# A nanobody against a STAS/SEC14 domain protein

The target is a STAS/SEC14 domain-containing protein from the bacterium Pseudodesulfovibrio, and the sequence used here may be a single domain of it. The site is an almost entirely helical surface that mixes nonpolar and charged side chains. All structures and binding effects described here come from computation, not experiment.

Target sequence: MPYTYEVQKTDGYIFLTSSGEIRSEEDLVSLGRSMKDLAARLDCRRFLIDERSVDMKIDPLTLTEFAEGRIDEPRSNMRVAVIYTPENLSRLHWIETFLQNRCIPYRQFSSFEQATQWLMS

Starting nanobody: QVQLQESGGGLVQAGGSLRLSCVASGRGANTDNVVWFRQAPGKERKFVAAILLDYISYAESVKGRFTISRDNAKNTVHLQMNSLKPEDTAVYYCHSFDLDLYKHYWGKGTQVTVSS

The two are predicted to dock like this:
């Protein structure tokens, strides 16, 4: 099932509900490009992404290359909260560490409430 | 300069065991994120096992037979390979991604040959 998402603008943040399979770096880069477009069109730089229905089918090296791309992109003022299943939280924790080491406002959560509380703080 | 060095390869009979080591040395060396790959002649490099901070994963073809572990005191990651099969024959490489320096390091590889 291909990677897809639905967009909802809320008061204070853009909400993406994702589903399907992430099989390549292309899926992740395409999402990032769409987020930049949405931020400009909706004049909002806060994102909540619910990825609990997403199956991560990419290998660790590909994930590493994606994380590097987040550092090398032009500075954006985006603040991003992502909701993962417990397994993916464990699997992807190093990405959070990597991005936070660069002062990128990115955090991972297991609940919608905790994610929105951080995102709006 | 960080360097990775694999060791522990060799020739072994099917059903046997080998223990590979990947030692990270040099200023700033660490084993926070280490991935083992293998490459058979004429084939693409394939994922074998990873230890990413506290998370461990394996390729389906090696689950139950291989075990990855980390020894922080020695900046070393081990790959214990049991119940080896001829199809495990390959050059095994360790790869490290430094979360602070954003650098990839590759070892030079160690040959594992499993005879039938």
């Amino acid at each position: 099932m291909p990677y897809t998402y639905e967009v909802q603008k809320t008061d204070g943040y853009i909400f993406l509900t994702s589903s399907g399979e992430i099989r390549s770096e292309e899926d992740l880069v395409s999402l990032g490009r769409s987020m930049k477009d949405l931020a400009a069109r909706l004049d909002c730089r806060r994102f909540l992404i619910d990825e609990r229905s997403v199956d991560m089918k990419i290998d660790p090296l590909t994930l590493t290359e994606f994380a590097e791309g987040r550092i090398d992109e032009p500075r954006s003022n985006m603040r991003v909260a992502v909701i993962y299943t417990p397994e993916n939280l464990s699997r992807l924790h190093w990405i959070e560490t990597f991005l936070q080491n660069r002062c990128i406002p990115y955090r991972q959560f297991s609940s919608f409430e905790q994610a929105t509380q951080w995102l709006m703080s | 300069q960080v360097q990775l060095q694999e060791s522990g390869g060799g020739l072994v009979q099917a059903g046997g065991s080998l223990r590979l080591s990947c030692v990270a040395s040099g200023r700033g060396a660490n084993t926070d994120n280490v991935v083992w790959f293998r490459q058979a002649p004429g084939k693409e490099r394939k994922f074998v096992a990873a230890i990413l901070l506290d998370y461990i994963s394996y390729a389906e073809s090696v689950k139950g037979r291989f075990t990855i572990s980390r020894d922080n005191a020695k900046n070393t990651v081990h790959l214990q390979m049991n119940s080896l099969k001829p199809e495990d024959t390959a050059v095994y490489y360790c790869h490290s991604f430094d979360l602070d320096l954003y650098k990839h390091y590759w070892g030079k590889g160690t040959q594992v040959t499993v005879s039938s």

Residues are numbered sequentially along each chain, without an antibody numbering scheme. One stretch of the target's site includes P60, L61, T64, E65, E68 and I71, and another runs from E87 past W94 and F98 to R102. The nanobody meets them with its three CDR loops and part of its framework. Each mutant is made from the running best, initially the starting nanobody, and compared with it.

## D100H

Replacing the CDR3 aspartate with histidine is predicted to leave binding about the same. The binder's D100 hydrogen-bonds to target N101. H100 instead has a backbone hydrogen bond to target R102, while the backbone of binder L99 picks up N101. The new bonds may compensate for the old one, and the edit is not kept.

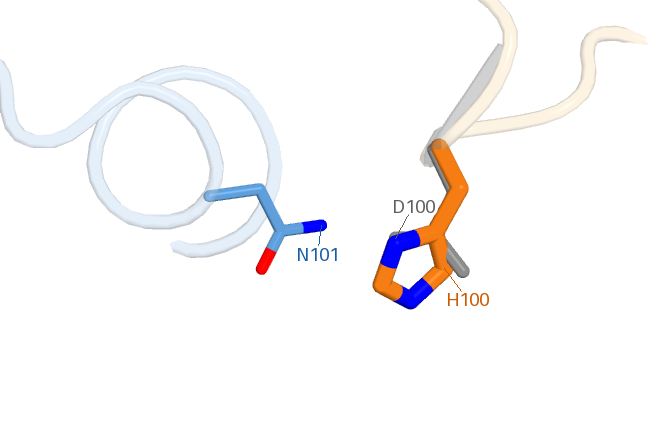
D100H beside target N101, with the old side chain in gray, the new one in orange and the target's residues in blue. Each close-up shows one of several predicted models, with close polar atoms joined by dashes; the text follows the consensus of the predictions, so the two can differ.

## F97L

The F97L mutant is expected to be a weaker binder. In CDR3, F97 reaches across both stretches of the site, touching target T64, E68, W94 and F98. With leucine, the complex cannot be modelled reliably. The smaller side chain may span this gap less well in the starting design, and phenylalanine stays.

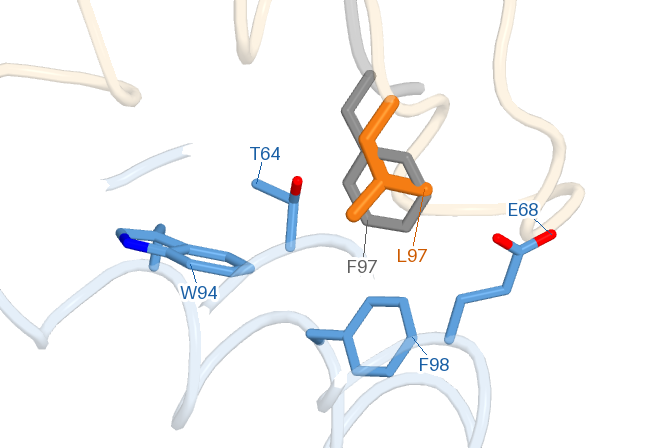
F97L with target T64, E68, W94 and F98.

## Y102L

Y102L, also in CDR3, makes little difference to predicted binding. The tyrosine rests against target I71, F98 and R102 and hydrogen-bonds to the arginine. Leucine gives up that bond but keeps the same neighbors, suggesting that nonpolar contact is the main job here. The running best is unchanged.

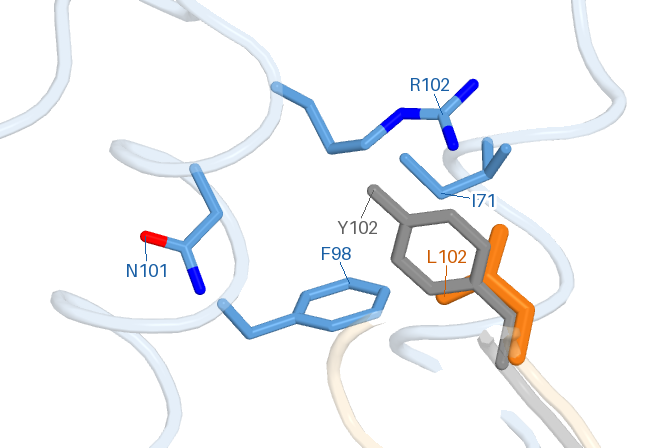
Y102L among target I71, F98, N101 and R102.

## L99H

Histidine at CDR3 position 99 is predicted to impair binding. The original leucine lies against the aromatic rings of target W94 and F98, whereas the mutant has no dependable placement on the target. A polar imidazole is probably a poorer partner for this hydrophobic patch, so the edit is dropped.

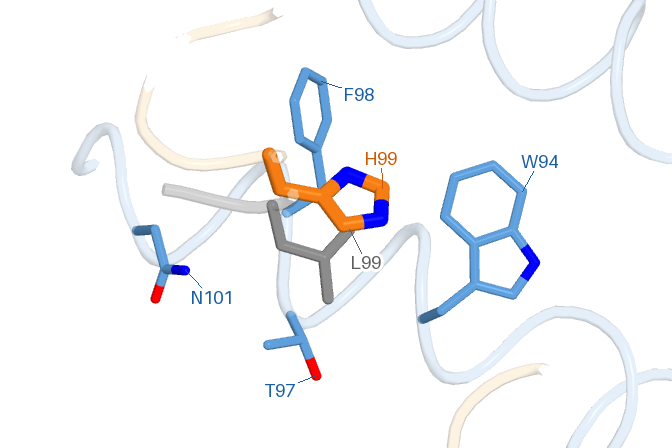
L99H laid onto the earlier design's pose, with target W94, T97, F98 and N101.

## Y102D

With Y102D, the nanobody is expected to be a weaker binder, and it is set aside. Its binding arrangement is too uncertain to read new contacts from. Aspartate could in principle pair with target R102, but it is short and charged, and likely cannot cover target I71 and F98 as tyrosine and leucine do.

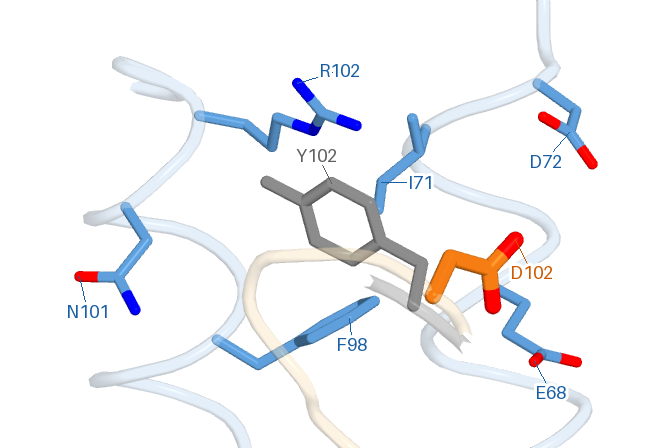
Y102D laid onto the earlier design's pose, near target I71, F98 and R102.

## N33P

The CDR1 edit N33P is predicted to impair binding and is discarded. The binder's asparagine touches target W94, and the proline mutant yields no trustworthy model of the complex. Proline restricts the backbone and removes its amide hydrogen, so the cost may lie in loop shape as much as in that contact.

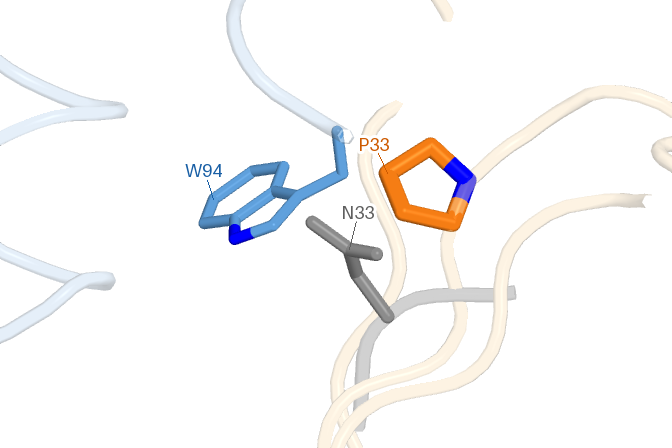
N33P next to target W94.

## V35I

V35I, in CDR1, is predicted to improve binding greatly. Valine only grazes target P60, while isoleucine, one methylene larger, sits against both P60 and L61. It plausibly fills a nonpolar space that valine leaves open.

The surrounding interface adjusts too. Framework R45 gains contact with target L61 and a salt bridge to E65, and framework F47 reaches target D59. Binder N33, L52 and W106 lose their contacts with target W94, P60 and L61, respectively. This mutant becomes the running best.

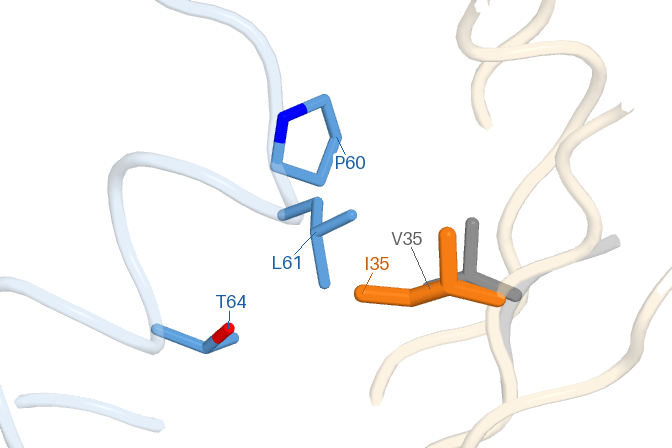
V35I with target P60, L61 and T64.

## F97Y

Adding a hydroxyl through F97Y gives what is expected to be a weaker binder. In the running best, F97 touches target T64 and W94. Tyrosine keeps T64, adds F98 and hydrogen-bonds to E68, but leaves W94. Binder R45 also loses its contact with target L61 and its salt bridge to E65. The new hydrogen bond apparently does not repay these losses, and the edit is rejected.

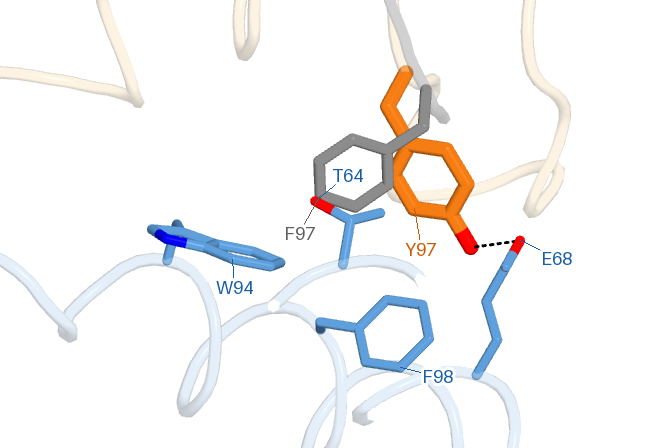
F97Y among target T64, E68, W94 and F98.

## L52S

L52S is predicted to impair binding severely. This CDR2 leucine leans on target W94, and without it no convincing docked arrangement emerges. Serine is small and polar, so it would probably leave part of the indole ring uncovered. Leucine is retained.

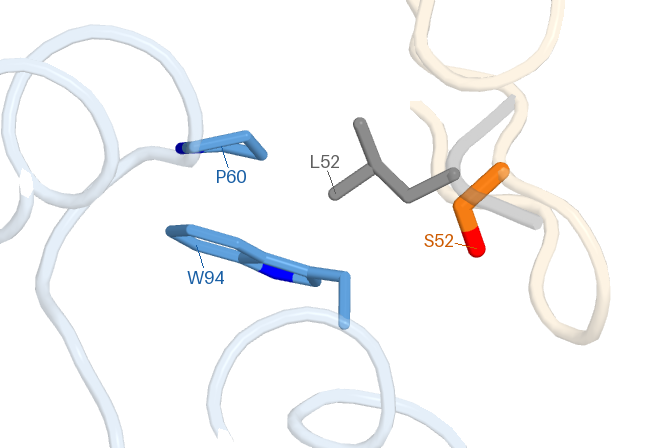
L52S laid onto the earlier design's pose, with target P60 and W94.

## S57K

The CDR2 mutant S57K is expected to be a much weaker binder and is not carried forward. The serine makes only marginal contact with target P60, so its loss hardly explains the result, and the mutant's position on the target is unresolved. Lysine might crowd the interface or bring positive charge too near target R91.

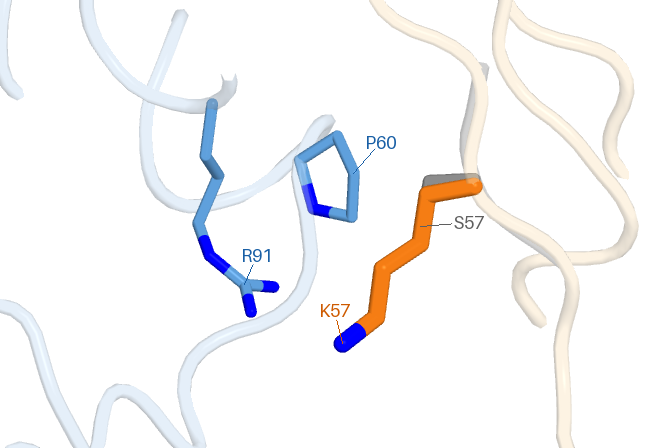
S57K laid onto the earlier design's pose, with target P60 and R91.

## L99V

Shortening L99 to valine is predicted to impair binding. The leucine covers target W94, T97 and F98, with a backbone hydrogen bond to R102. Valine keeps T97 and F98 and bonds through its backbone to N101, but no longer reaches W94. Binder L53 also comes away from target H93 and W94. Taken with the histidine mutant, this suggests a need for both nonpolar character and reach, and L99 stays.

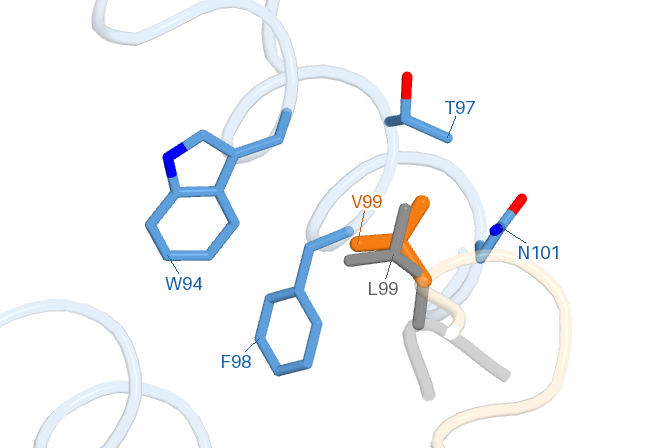
L99V beside target W94, T97, F98 and N101.

## Y102L

Made alongside V35I, Y102L is predicted to improve binding. Here the tyrosine touches target I71, F98 and R102 without a hydrogen bond, and leucine retains I71 and F98. Elsewhere, binder H95 trades its contact with target L61 for a hydrogen bond to E68, binder I35 gains target T64, and binder F97 gains target I71, although R45 and H104 give up some contact.

The edit was neutral in the starting design. Leucine may now let its neighbors settle more favorably, with no tyrosine hydrogen bond to sacrifice. V35I/Y102L becomes the running best.

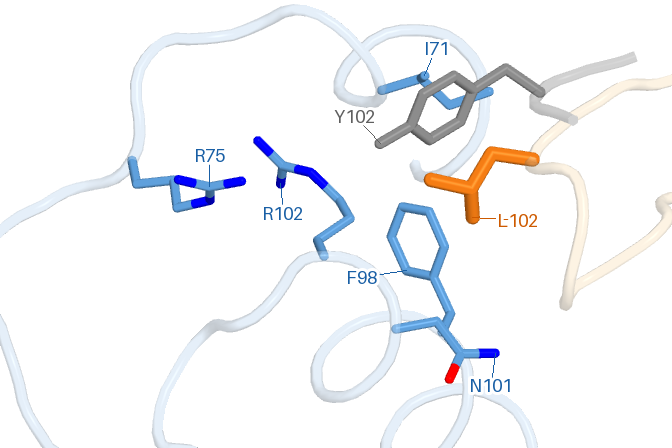
Y102L with target I71, R75, F98, N101 and R102.

## Y55E

Glutamate in place of Y55 is expected to make a far weaker binder. This CDR2 tyrosine lies along target E87, S90 and R91 and hydrogen-bonds to E87 and R91. E55 sits by target H93 and W94 instead, the nanobody shifts, and the salt bridge from binder R45 to target E65 disappears. Loss of the ring and repulsion from target E87 may both contribute. The edit is dropped.

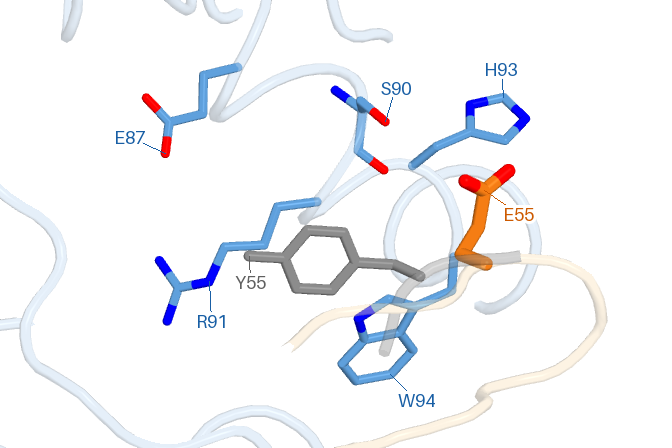
Y55E with target E87, S90, R91, H93 and W94.

## Y55F

Y55F, which removes only the hydroxyl, is predicted to impair binding sharply. The ring still meets target S90 and R91, but the hydrogen bonds to E87 and R91 are gone. Binder I35, R45 and F47 also lose their interactions with target T64, E65 and D59, respectively. The hydroxyl thus appears to help position the whole nanobody, and tyrosine remains.

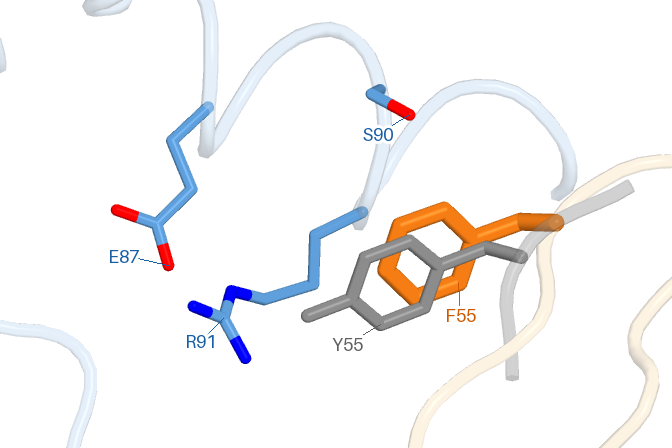
Y55F against target E87, S90 and R91.

## Y55N

The Y55N mutant is expected to be a much weaker binder, and it too is discarded. No reliable complex is obtained. Asparagine can form hydrogen bonds, but is probably too short to reach target E87 and R91 as tyrosine does. Together, the substitutions here suggest a need for a polar tip held out on a ring.

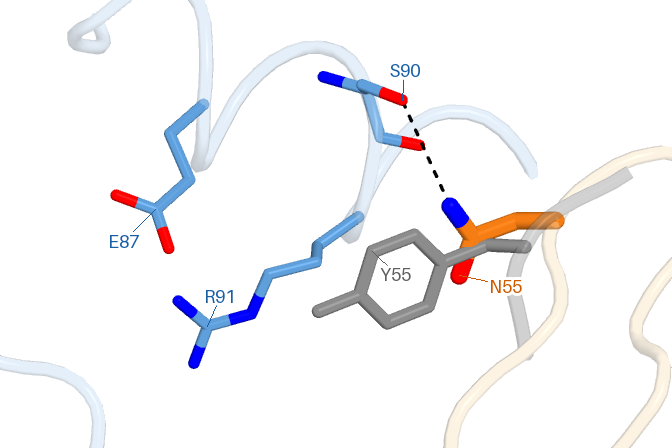
Y55N near target E87, S90 and R91.

## H104L

In CDR3, H104L is predicted to impair binding greatly. Histidine and leucine both touch target E68, but in the mutant binder H95 loses its hydrogen bond to that glutamate and binder F97 loses contact with it. A purely nonpolar neighbor may be a poor setting for the carboxylate. The running best keeps H104.

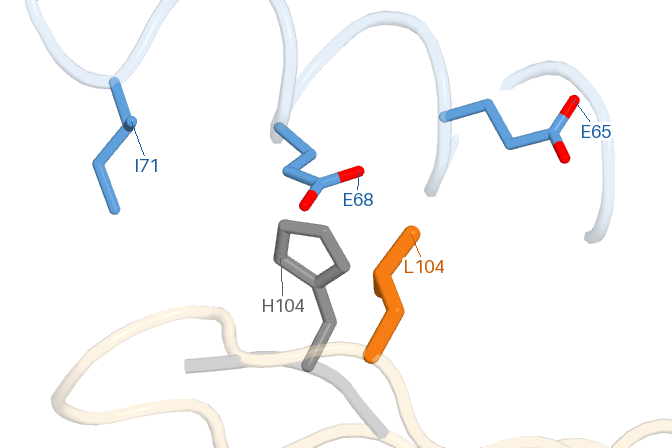
H104L with target E65, E68 and I71.

## H104R

Arginine at the same position is expected to give a far weaker binder. Where histidine simply touches target E68, arginine forms a salt bridge with it, contacts E65 and hydrogen-bonds to T64. However, binder H95 loses its hydrogen bond to target E68, binder Y55 loses its bond to target R91, and binder I35 leaves target T64.

Both replacements of H104 disturb H95, so histidine may matter for preserving its neighbor's interaction. The edit is rejected despite its richer local contacts.

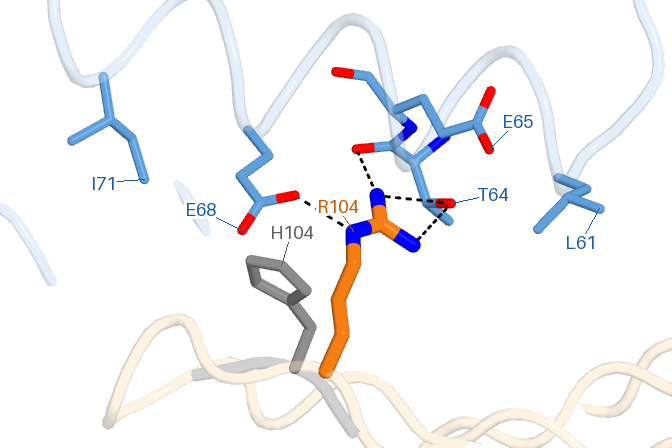
H104R among target L61, T64, E65, E68 and I71.

## L99P

L99P is predicted to impair binding badly and is not kept. In the running best, L99 touches target W94 and T97 and has a backbone hydrogen bond to N101. The proline mutant cannot be placed with any certainty. Proline lacks leucine's reach and constrains the backbone, which could upset both kinds of interaction.

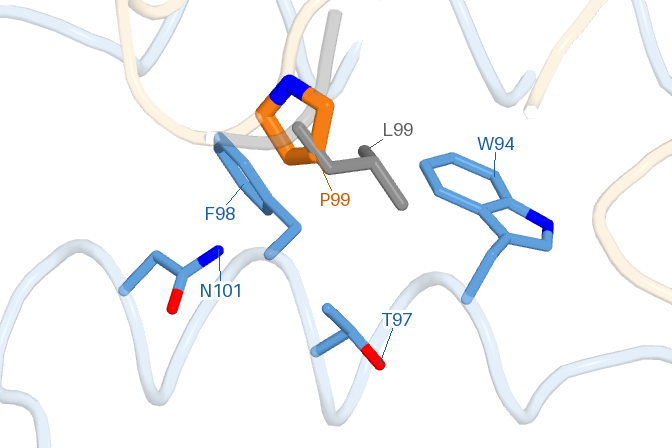
L99P laid onto the earlier design's pose, with target W94, T97, F98 and N101.

## F97L

Added to V35I/Y102L, F97L is expected to make a stronger binder, and it becomes the running best. Leucine keeps the phenylalanine's contacts with target T64, E68, W94 and F98, giving up only I71. The contacts alone do not explain the gain. The same edit was unfavorable in the starting design, so the changes at binder positions 35 and 102 may have created a fit that suits the smaller side chain.

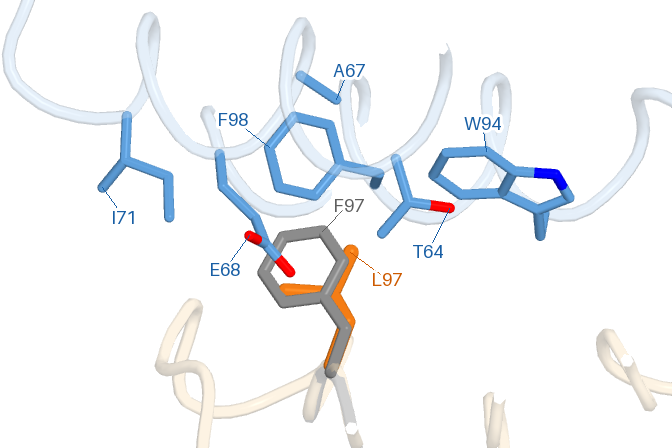
F97L with target T64, A67, E68, I71, W94 and F98.

## The resulting nanobody

The best design overall is V35I/F97L/Y102L. It is expected to be a much stronger binder than the starting nanobody, and its interface is modelled with confidence.

Final nanobody: QVQLQESGGGLVQAGGSLRLSCVASGRGANTDNVIWFRQAPGKERKFVAAILLDYISYAESVKGRFTISRDNAKNTVHLQMNSLKPEDTAVYYCHSLDLDLLKHYWGKGTQVTVSS

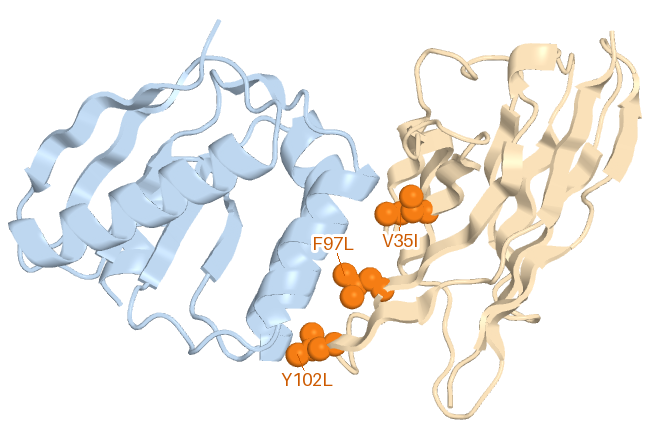
The whole final complex, with the target in pale blue, the binder in pale orange and the side chains that differ from the start as orange spheres.

## What this target wants from a binder

The predictions favor well-fitted aliphatic side chains over the target's nonpolar patches. Isoleucine at binder position 35 serves the region of target P60, L61 and T64, supported by framework F37 and F47. Binder L52, L53, L97 and L99 surround target W94, while binder L102 covers target I71 and F98. The preference for leucine depends on context: it appears at 102 once I35 is present, and at 97 with both I35 and L102.

At the polar edges, the models favor tyrosine at binder position 55, with its hydroxyl available to target R91, and histidine at 104, beside the hydrogen bond from binder H95 to target E68. Framework R45 adds a salt bridge to target E65.

The predictions disfavor serine at binder position 52, aspartate at 102, shorter or more polar residues at 99, proline at 33 or 99, and lysine at 57. They also disfavor tyrosine at 97 and arginine at 104, whose new polar bonds come at the expense of interactions elsewhere in the interface.